# Supplementary Note: Sequence Swaps in a Minibinder Against Pantothenate Kinase

The target is a pantothenate kinase from Pentapetalae.

Target sequence: MVWYIIPKATGGGAFKFADLFKEKLGILFDKEDEMCSLVGGVNFLLKTVPREAFTYLDGQKKFVEIDHNDLYPYLLVNIGSGVSMIKVDGDGKYERISGTSLGGGTFLGLGKLLTKCKSFDELLELSHHGNNRVIDMLVGDIYGGTDYSKIGLSSTAIASSFGKAISDGKELEDYQPEDVARSLLRMISNNIGQIAYLNALRFGLKRIFFGGFFIRGLEYTMDTISVAVHFWSRGEAKAMFLRHEGFLGALGAFTSYNDQSHNDLKPHHHTVQRAILNCSGHNFRHIPVTSNLNESETIECSINLV

Starting binder, the first reference: SLLEEVLQKARSGNPEDIKEAMEMVTEYFDNLIKKVEKQPDDEDNKELIRFLKSQQRQFIEFFEDILEDQ

The predicted pose of the binder on its target:
């Protein structure tokens, strides 16, 4: 699935964009083309657009100036249905080094089961009106409304996702759907931020960029991710986001369609034209996810990914 | 490739190159939209056309943004 193709209910509640592209336009999406396009787009934005990157913490958006000679290496965290974590070493040089299955698909899946929402956009809209303090156990709940300053946790940081839902006598119907949706959003965002920073630390990466349709400039997602990165790095790292998320989505769609404009390619073999973009899709080796494995000339086929 | 030319024109910082890139992208998506419009009209085609128009707009807005920064 293309990173920025947003799942959407249509007519019957089913999302079928990949099938529609194949059926109506004869275009097959390729994971390698998608990742190459994404990495190339991010590198293009960071090198071409002044003040493209920004941090978001405590309701404050701050643009970051990045020296093009000091951009690499960095971690790119792509948050789609699942989460991919990509080490970018240069133009056309990238490797997927990690990921997690707890992404936008988990948010939507649990949201549908717990709130009866039928689409991602509906669930996000619910979450805007929710209050996660009703369901989550926060640091302030443990320390009498104050921060836990010994480890830099604010009173609003999550101590236990859904931790207040343990109470006897409460059923799902006793909770507001918007509060459930908000708690789900913060749970997913907080864990993504933690896992991303731990991978950046493992690989010695000082820059972490977060993107994907799950983010889409949503303040609560950016804030939760930023808090997690700030805590685990002890303030030495900051989560960064991109101004032009929409362009990255459109670039992925544009790359996929470009092959068809060149004519008589077989639908299942359109991947050849991705070489024109060629952001080093030649990096097809799997990355070990364990702490004591190094990349070798021959990548092991059994990688313990979530 | 078309994509490589579009990005190179955008990278140049030249307003005329950026305007050319915008025209190239507009035509590319217009052609895809026309291909879907020639097929029998149903809900799937309508949704696909809305999606293609949305992606075209995202591209154009990006180019407009960087053109204003000139």

All structures and effects described here are computed, with each predicted complex judged at its binding interface; none is measured.

## E4→W and F62→Y

This double mutant pairs E4→W in the binder's first helix with F62→Y in its third. It is predicted to bind worse than the reference, which stays unchanged. Position 4 has no steady target contact before or after. F62 packs against the target's F44, L45, V49, H244 and F247; Y62 loses F44 and V49 while gaining a hydrogen bond to T48. The added hydroxyl probably suits this largely greasy pocket poorly, though the pairing leaves the share of each swap open.

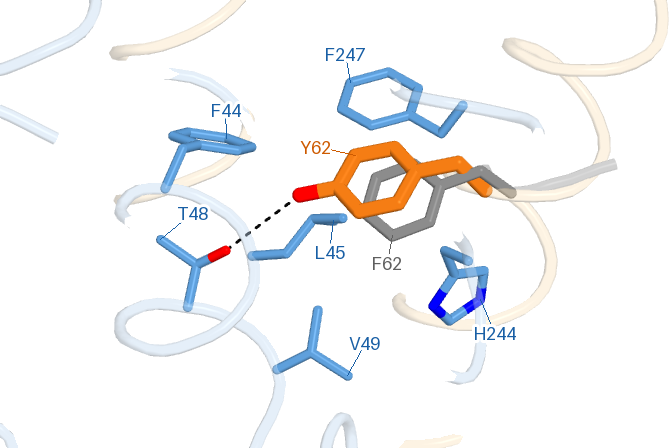
Close-up of F62→Y, with the old side chain gray, the new one orange, and the target's F44, L45, T48, V49, H244 and F247 blue. Each close-up shows one of several predicted models, with close polar atoms joined by dashes; the text goes by what most predictions agree on, which may be fewer bonds.

## D44→S

D44→S, in the third helix, replaces an acid with a small polar residue. Predicted binding is about the same, and the reference keeps D44. Both side chains pack on the target's L20. The binder shifts in its modelled pose: L3 picks up V272 and A275, E4 also reaches A275, and F62 loses F44. These gains and losses may roughly offset each other.

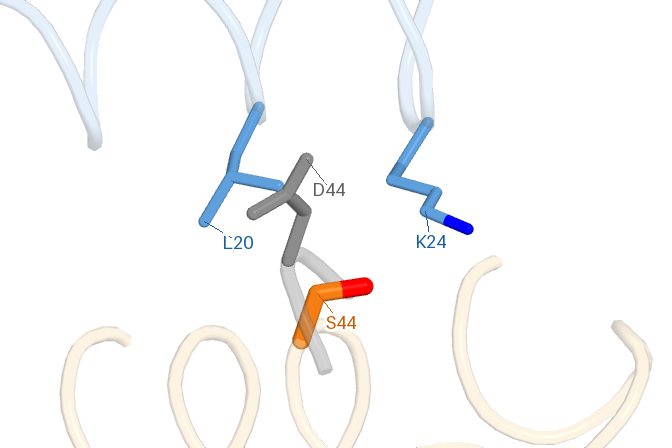
Close-up of D44→S with the target's L20 and K24.

## L7→M and D65→Q

Here L7→M in the first helix joins D65→Q in the third. The mutant shows a predicted gain, and both swaps enter the reference. L7 touches only the target's F44, whereas M7 packs on F44, K47 and T48. D65 hydrogen-bonds to H244; Q65 instead packs on H244 and F247. Methionine's longer, flexible side chain plausibly helps it cover more surface, but the two swaps are not separated. Nearby, L3 gains F44, and L32 trades Y257 for I27.

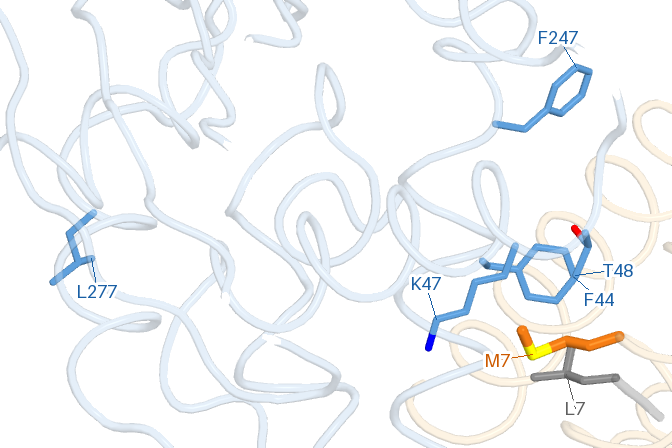
Close-up of L7→M with the target's F44, K47, T48, F247 and L277.

## R11→N and D42→Y

R11→N shortens a side chain in the first helix, and D42→Y replaces an acid in the loop before the third. Together they are predicted to diminish binding, so neither is kept. R11 packs on the target's T48 and H68 and hydrogen-bonds to H68; N11 retains only T48. D42 forms a salt bridge with K24, while Y42 finds no steady contact. D44 also loses its salt bridge with K16. Lost reach and lost charge pairing are the likely causes, in unknown proportion.

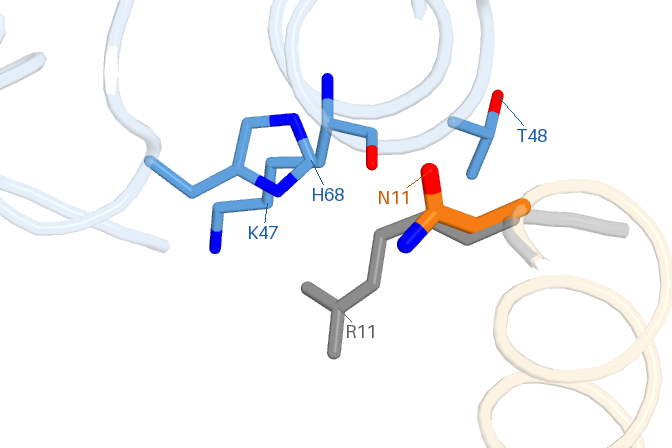
Close-up of R11→N with the target's K47, T48 and H68.

## Y28→F

Y28→F removes a hydroxyl from the second helix. The predicted effect is neutral, and Y28 remains in the reference. Y28 packs on the target's F254, and F28 packs on both F254 and Y257. Elsewhere, Q55 gains a hydrogen bond to Y257, but Q55 and Q58 both leave A250. The aromatic ring seems to do most of the work here, with or without its hydroxyl.

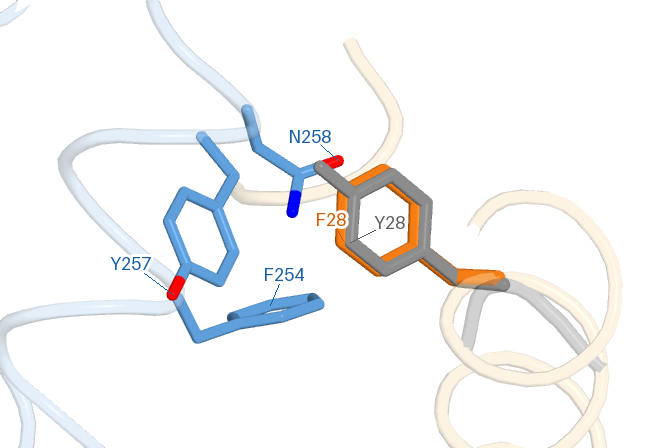
Close-up of Y28→F, the old binder laid onto the new pose, with the target's F254, Y257 and N258.

## L3→T and D44→W

This mutant combines L3→T in the first helix with D44→W in the third. It is predicted to bind worse, and the reference stands. L3 packs on the target's F44, F254 and T255; the smaller, more polar T3 loses F44. D44 makes a salt bridge with K16 and packs on L20, whereas W44 packs on both without the charge pairing. E47 loses its own salt bridge with K16 as well. Less greasy contact and fewer charge pairs may both contribute.

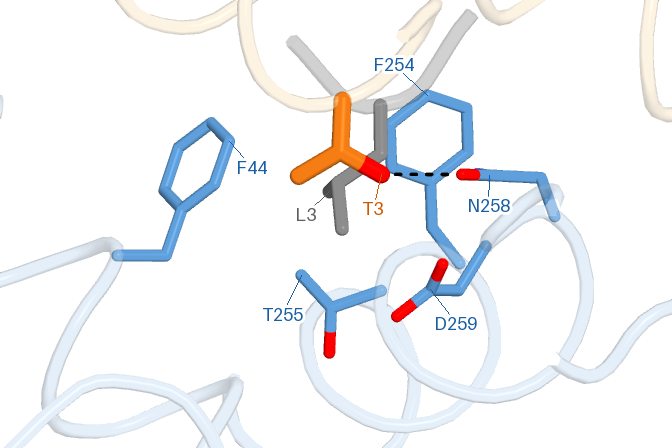
Close-up of L3→T with the target's F44, F254, T255, N258 and D259.

## L32→F and Q39→S

L32→F enlarges a side chain in the second helix, and Q39→S shortens one in the loop that follows. The pair brings a predicted loss and is not adopted. L32 packs on the target's L25 and I27; F32 keeps both and adds Y257. Q39 packs on K24 and its side chain hydrogen-bonds to K24's backbone; S39 still packs there but no longer makes that backbone bond. Q55 and Q58 lose A250, and Q65 loses H244. The extra ring contact evidently does not compensate for the changes around it.

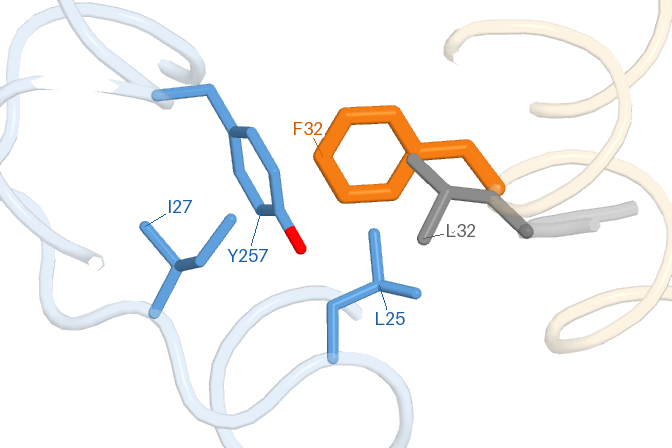
Close-up of L32→F with the target's L25, I27 and Y257.

## M7→Q and F62→Q

Both swaps, M7→Q in the first helix and F62→Q in the third, put a polar amide where the reference has a greasy side chain. The predicted loss is large, and the reference is retained. M7 covers the target's F44, K47 and T48, while F62 packs on F44, L45, V49, H244, F247 and L251. With both replaced, the model settles on no trustworthy placement, so new contacts cannot be read. Losing two greasy anchors at once is a likely reason; their separate shares are unknown.

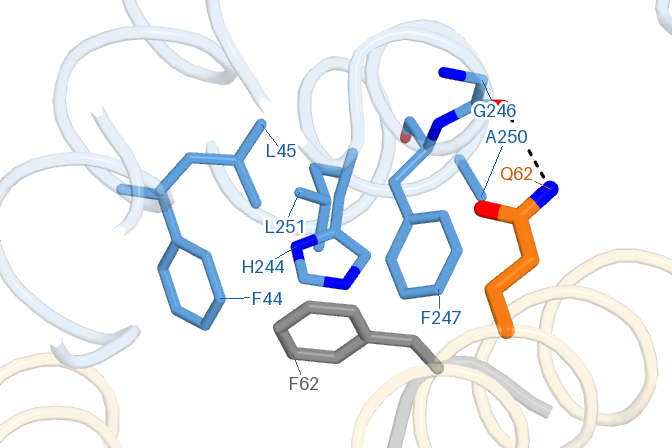
Close-up of F62→Q with the target's F44, L45, H244, G246, F247, A250 and L251.

## L32→Y and S54→R

L32→Y returns to the second helix, alongside S54→R in the third. This mutant is predicted to bind worse, and neither swap carries forward. Y32 keeps L32's packing on the target's L25 and I27, and position 54 has no steady contact in either form. Elsewhere, L48 exchanges L20 for L25, L52 loses F21, and Q58 loses A250. The bulkier ring may disturb its neighbors, but the contacts do not settle the matter.

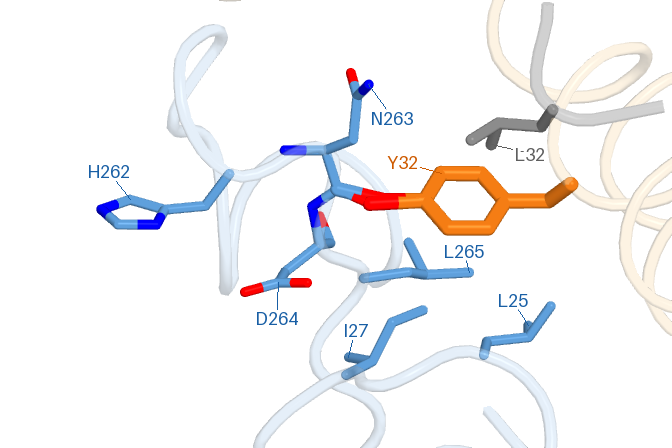
Close-up of L32→Y with the target's L25, I27, H262, N263, D264 and L265.

## L32→A and L52→F

Now L32→A shrinks the second-helix side chain while L52→F enlarges one in the third. The combination is predicted to diminish binding, leaving the reference as it is. A32 makes only marginal contact with the target's L25 and loses I27. F52 keeps L52's packing on F21 and adds L25, but Q39 loses its hydrogen bond to K24's backbone. Alanine is probably too short to fill the space leucine occupies, and F52's added contact does not make up the difference.

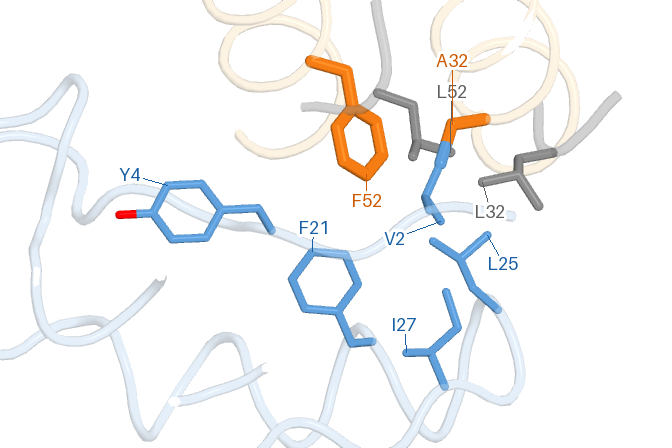
Close-up of L32→A and L52→F with the target's V2, Y4, F21, L25 and I27.

## L3→M

L3→M tests a longer greasy side chain in the first helix, on its own. It gives a predicted loss, and L3 stays. M3 retains L3's packing on the target's F44, F254 and T255 and adds N258. Y28 gains Y257, while Q65 loses H244. The listed contacts do not explain the loss; more of them do not guarantee a better prediction.

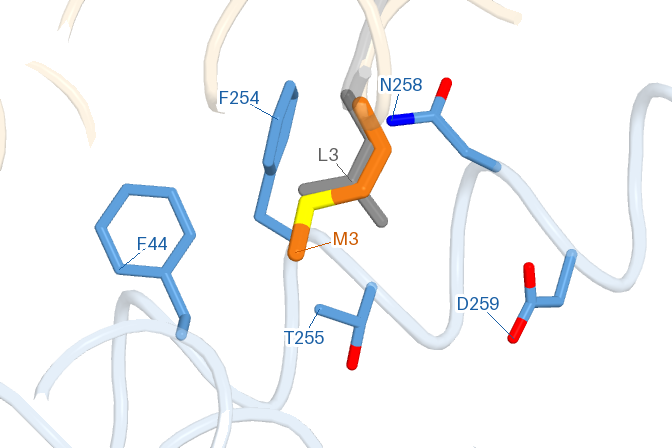
Close-up of L3→M with the target's F44, F254, T255, N258 and D259.

## F29→Y

F29→Y adds a hydroxyl to an aromatic ring in the second helix. The swap is predicted to boost binding, and Y29 joins the reference. Both F29 and Y29 pack on the target's F254. Around them, Y28 gains N258, and F59 gains F44 but loses A250. Tyrosine keeps the ring while adding polarity, which may suit this spot, although no new hydrogen bond appears to account for the gain.

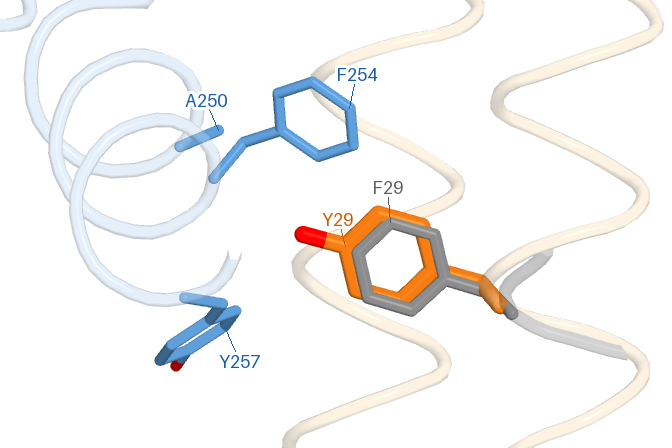
Close-up of F29→Y with the target's A250, F254 and Y257.

## D44→V

D44→V swaps the third-helix acid for a greasy, branched side chain. Predicted binding barely changes, and D44 is retained. V44 packs on the target's L20, as D44 does, and L52 gains L25. Position 44 seems tolerant of a small or medium side chain, whether charged, polar or greasy.

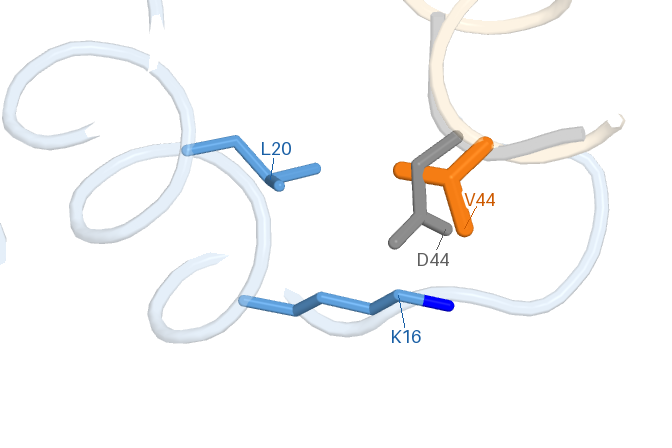
Close-up of D44→V with the target's K16 and L20.

## F59→L

F59→L replaces an aromatic ring in the third helix with a smaller greasy side chain. The mutant is predicted to bind better, and L59 enters the reference. F59 packs on the target's F44, L251 and F254; L59 gives up F44 but gains A250. K35 loses a hydrogen bond to L25's backbone. Leucine's smaller size may fit better beside A250 while preserving the greasy contact.

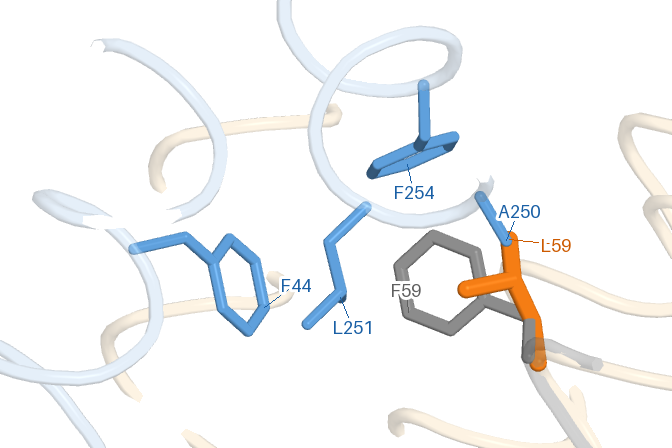
Close-up of F59→L with the target's F44, A250, L251 and F254.

## Final design

The best design overall carries L7→M, D65→Q, F29→Y and F59→L, and is predicted to bind far better than the starting binder.

Final binder: SLLEEVMQKARSGNPEDIKEAMEMVTEYYDNLIKKVEKQPDDEDNKELIRFLKSQQRQLIEFFEQILEDQ

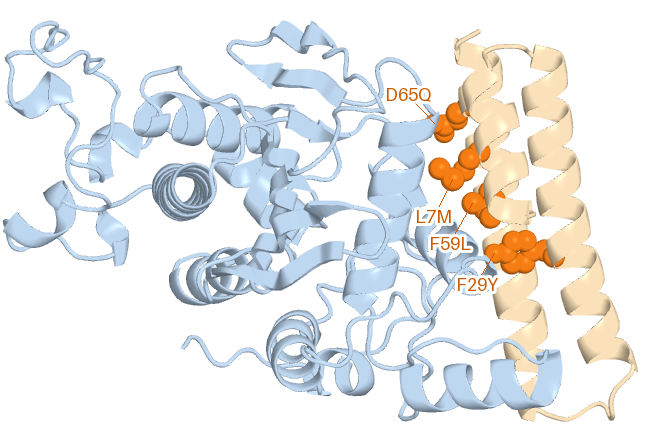
The whole final complex, with the target pale blue, the binder pale orange, and side chains that differ from the start shown as orange spheres.

## What this target wants from a binder

The predictions favor a greasy core facing the target's F44, F247, L251 and F254. At position 62, phenylalanine outperforms tyrosine and glutamine, although both alternatives came with other swaps. Position 59 favors leucine over phenylalanine, and position 3 favors leucine over methionine; threonine at 3 also fares worse, but only alongside D44→W. Methionine at 7 looks useful, with its share of the gain unresolved from D65→Q.

Near F254 and Y257, position 28 accepts either tyrosine or phenylalanine, while position 29 favors tyrosine. Against L25 and I27, leucine at 32 is the safest choice: alanine, phenylalanine and tyrosine all appear in worse mutants, each with a second swap.

Around the edge, the target's K16 and K24 offer partners for acids, and Q39 suits K24's backbone. Position 44 tolerates serine or valine, so its acid is not essential. R11 and D42 are worth keeping, though their separate value is untested. Above all, avoid polar replacements in the greasy core, and do not judge a swap by its number of contacts alone.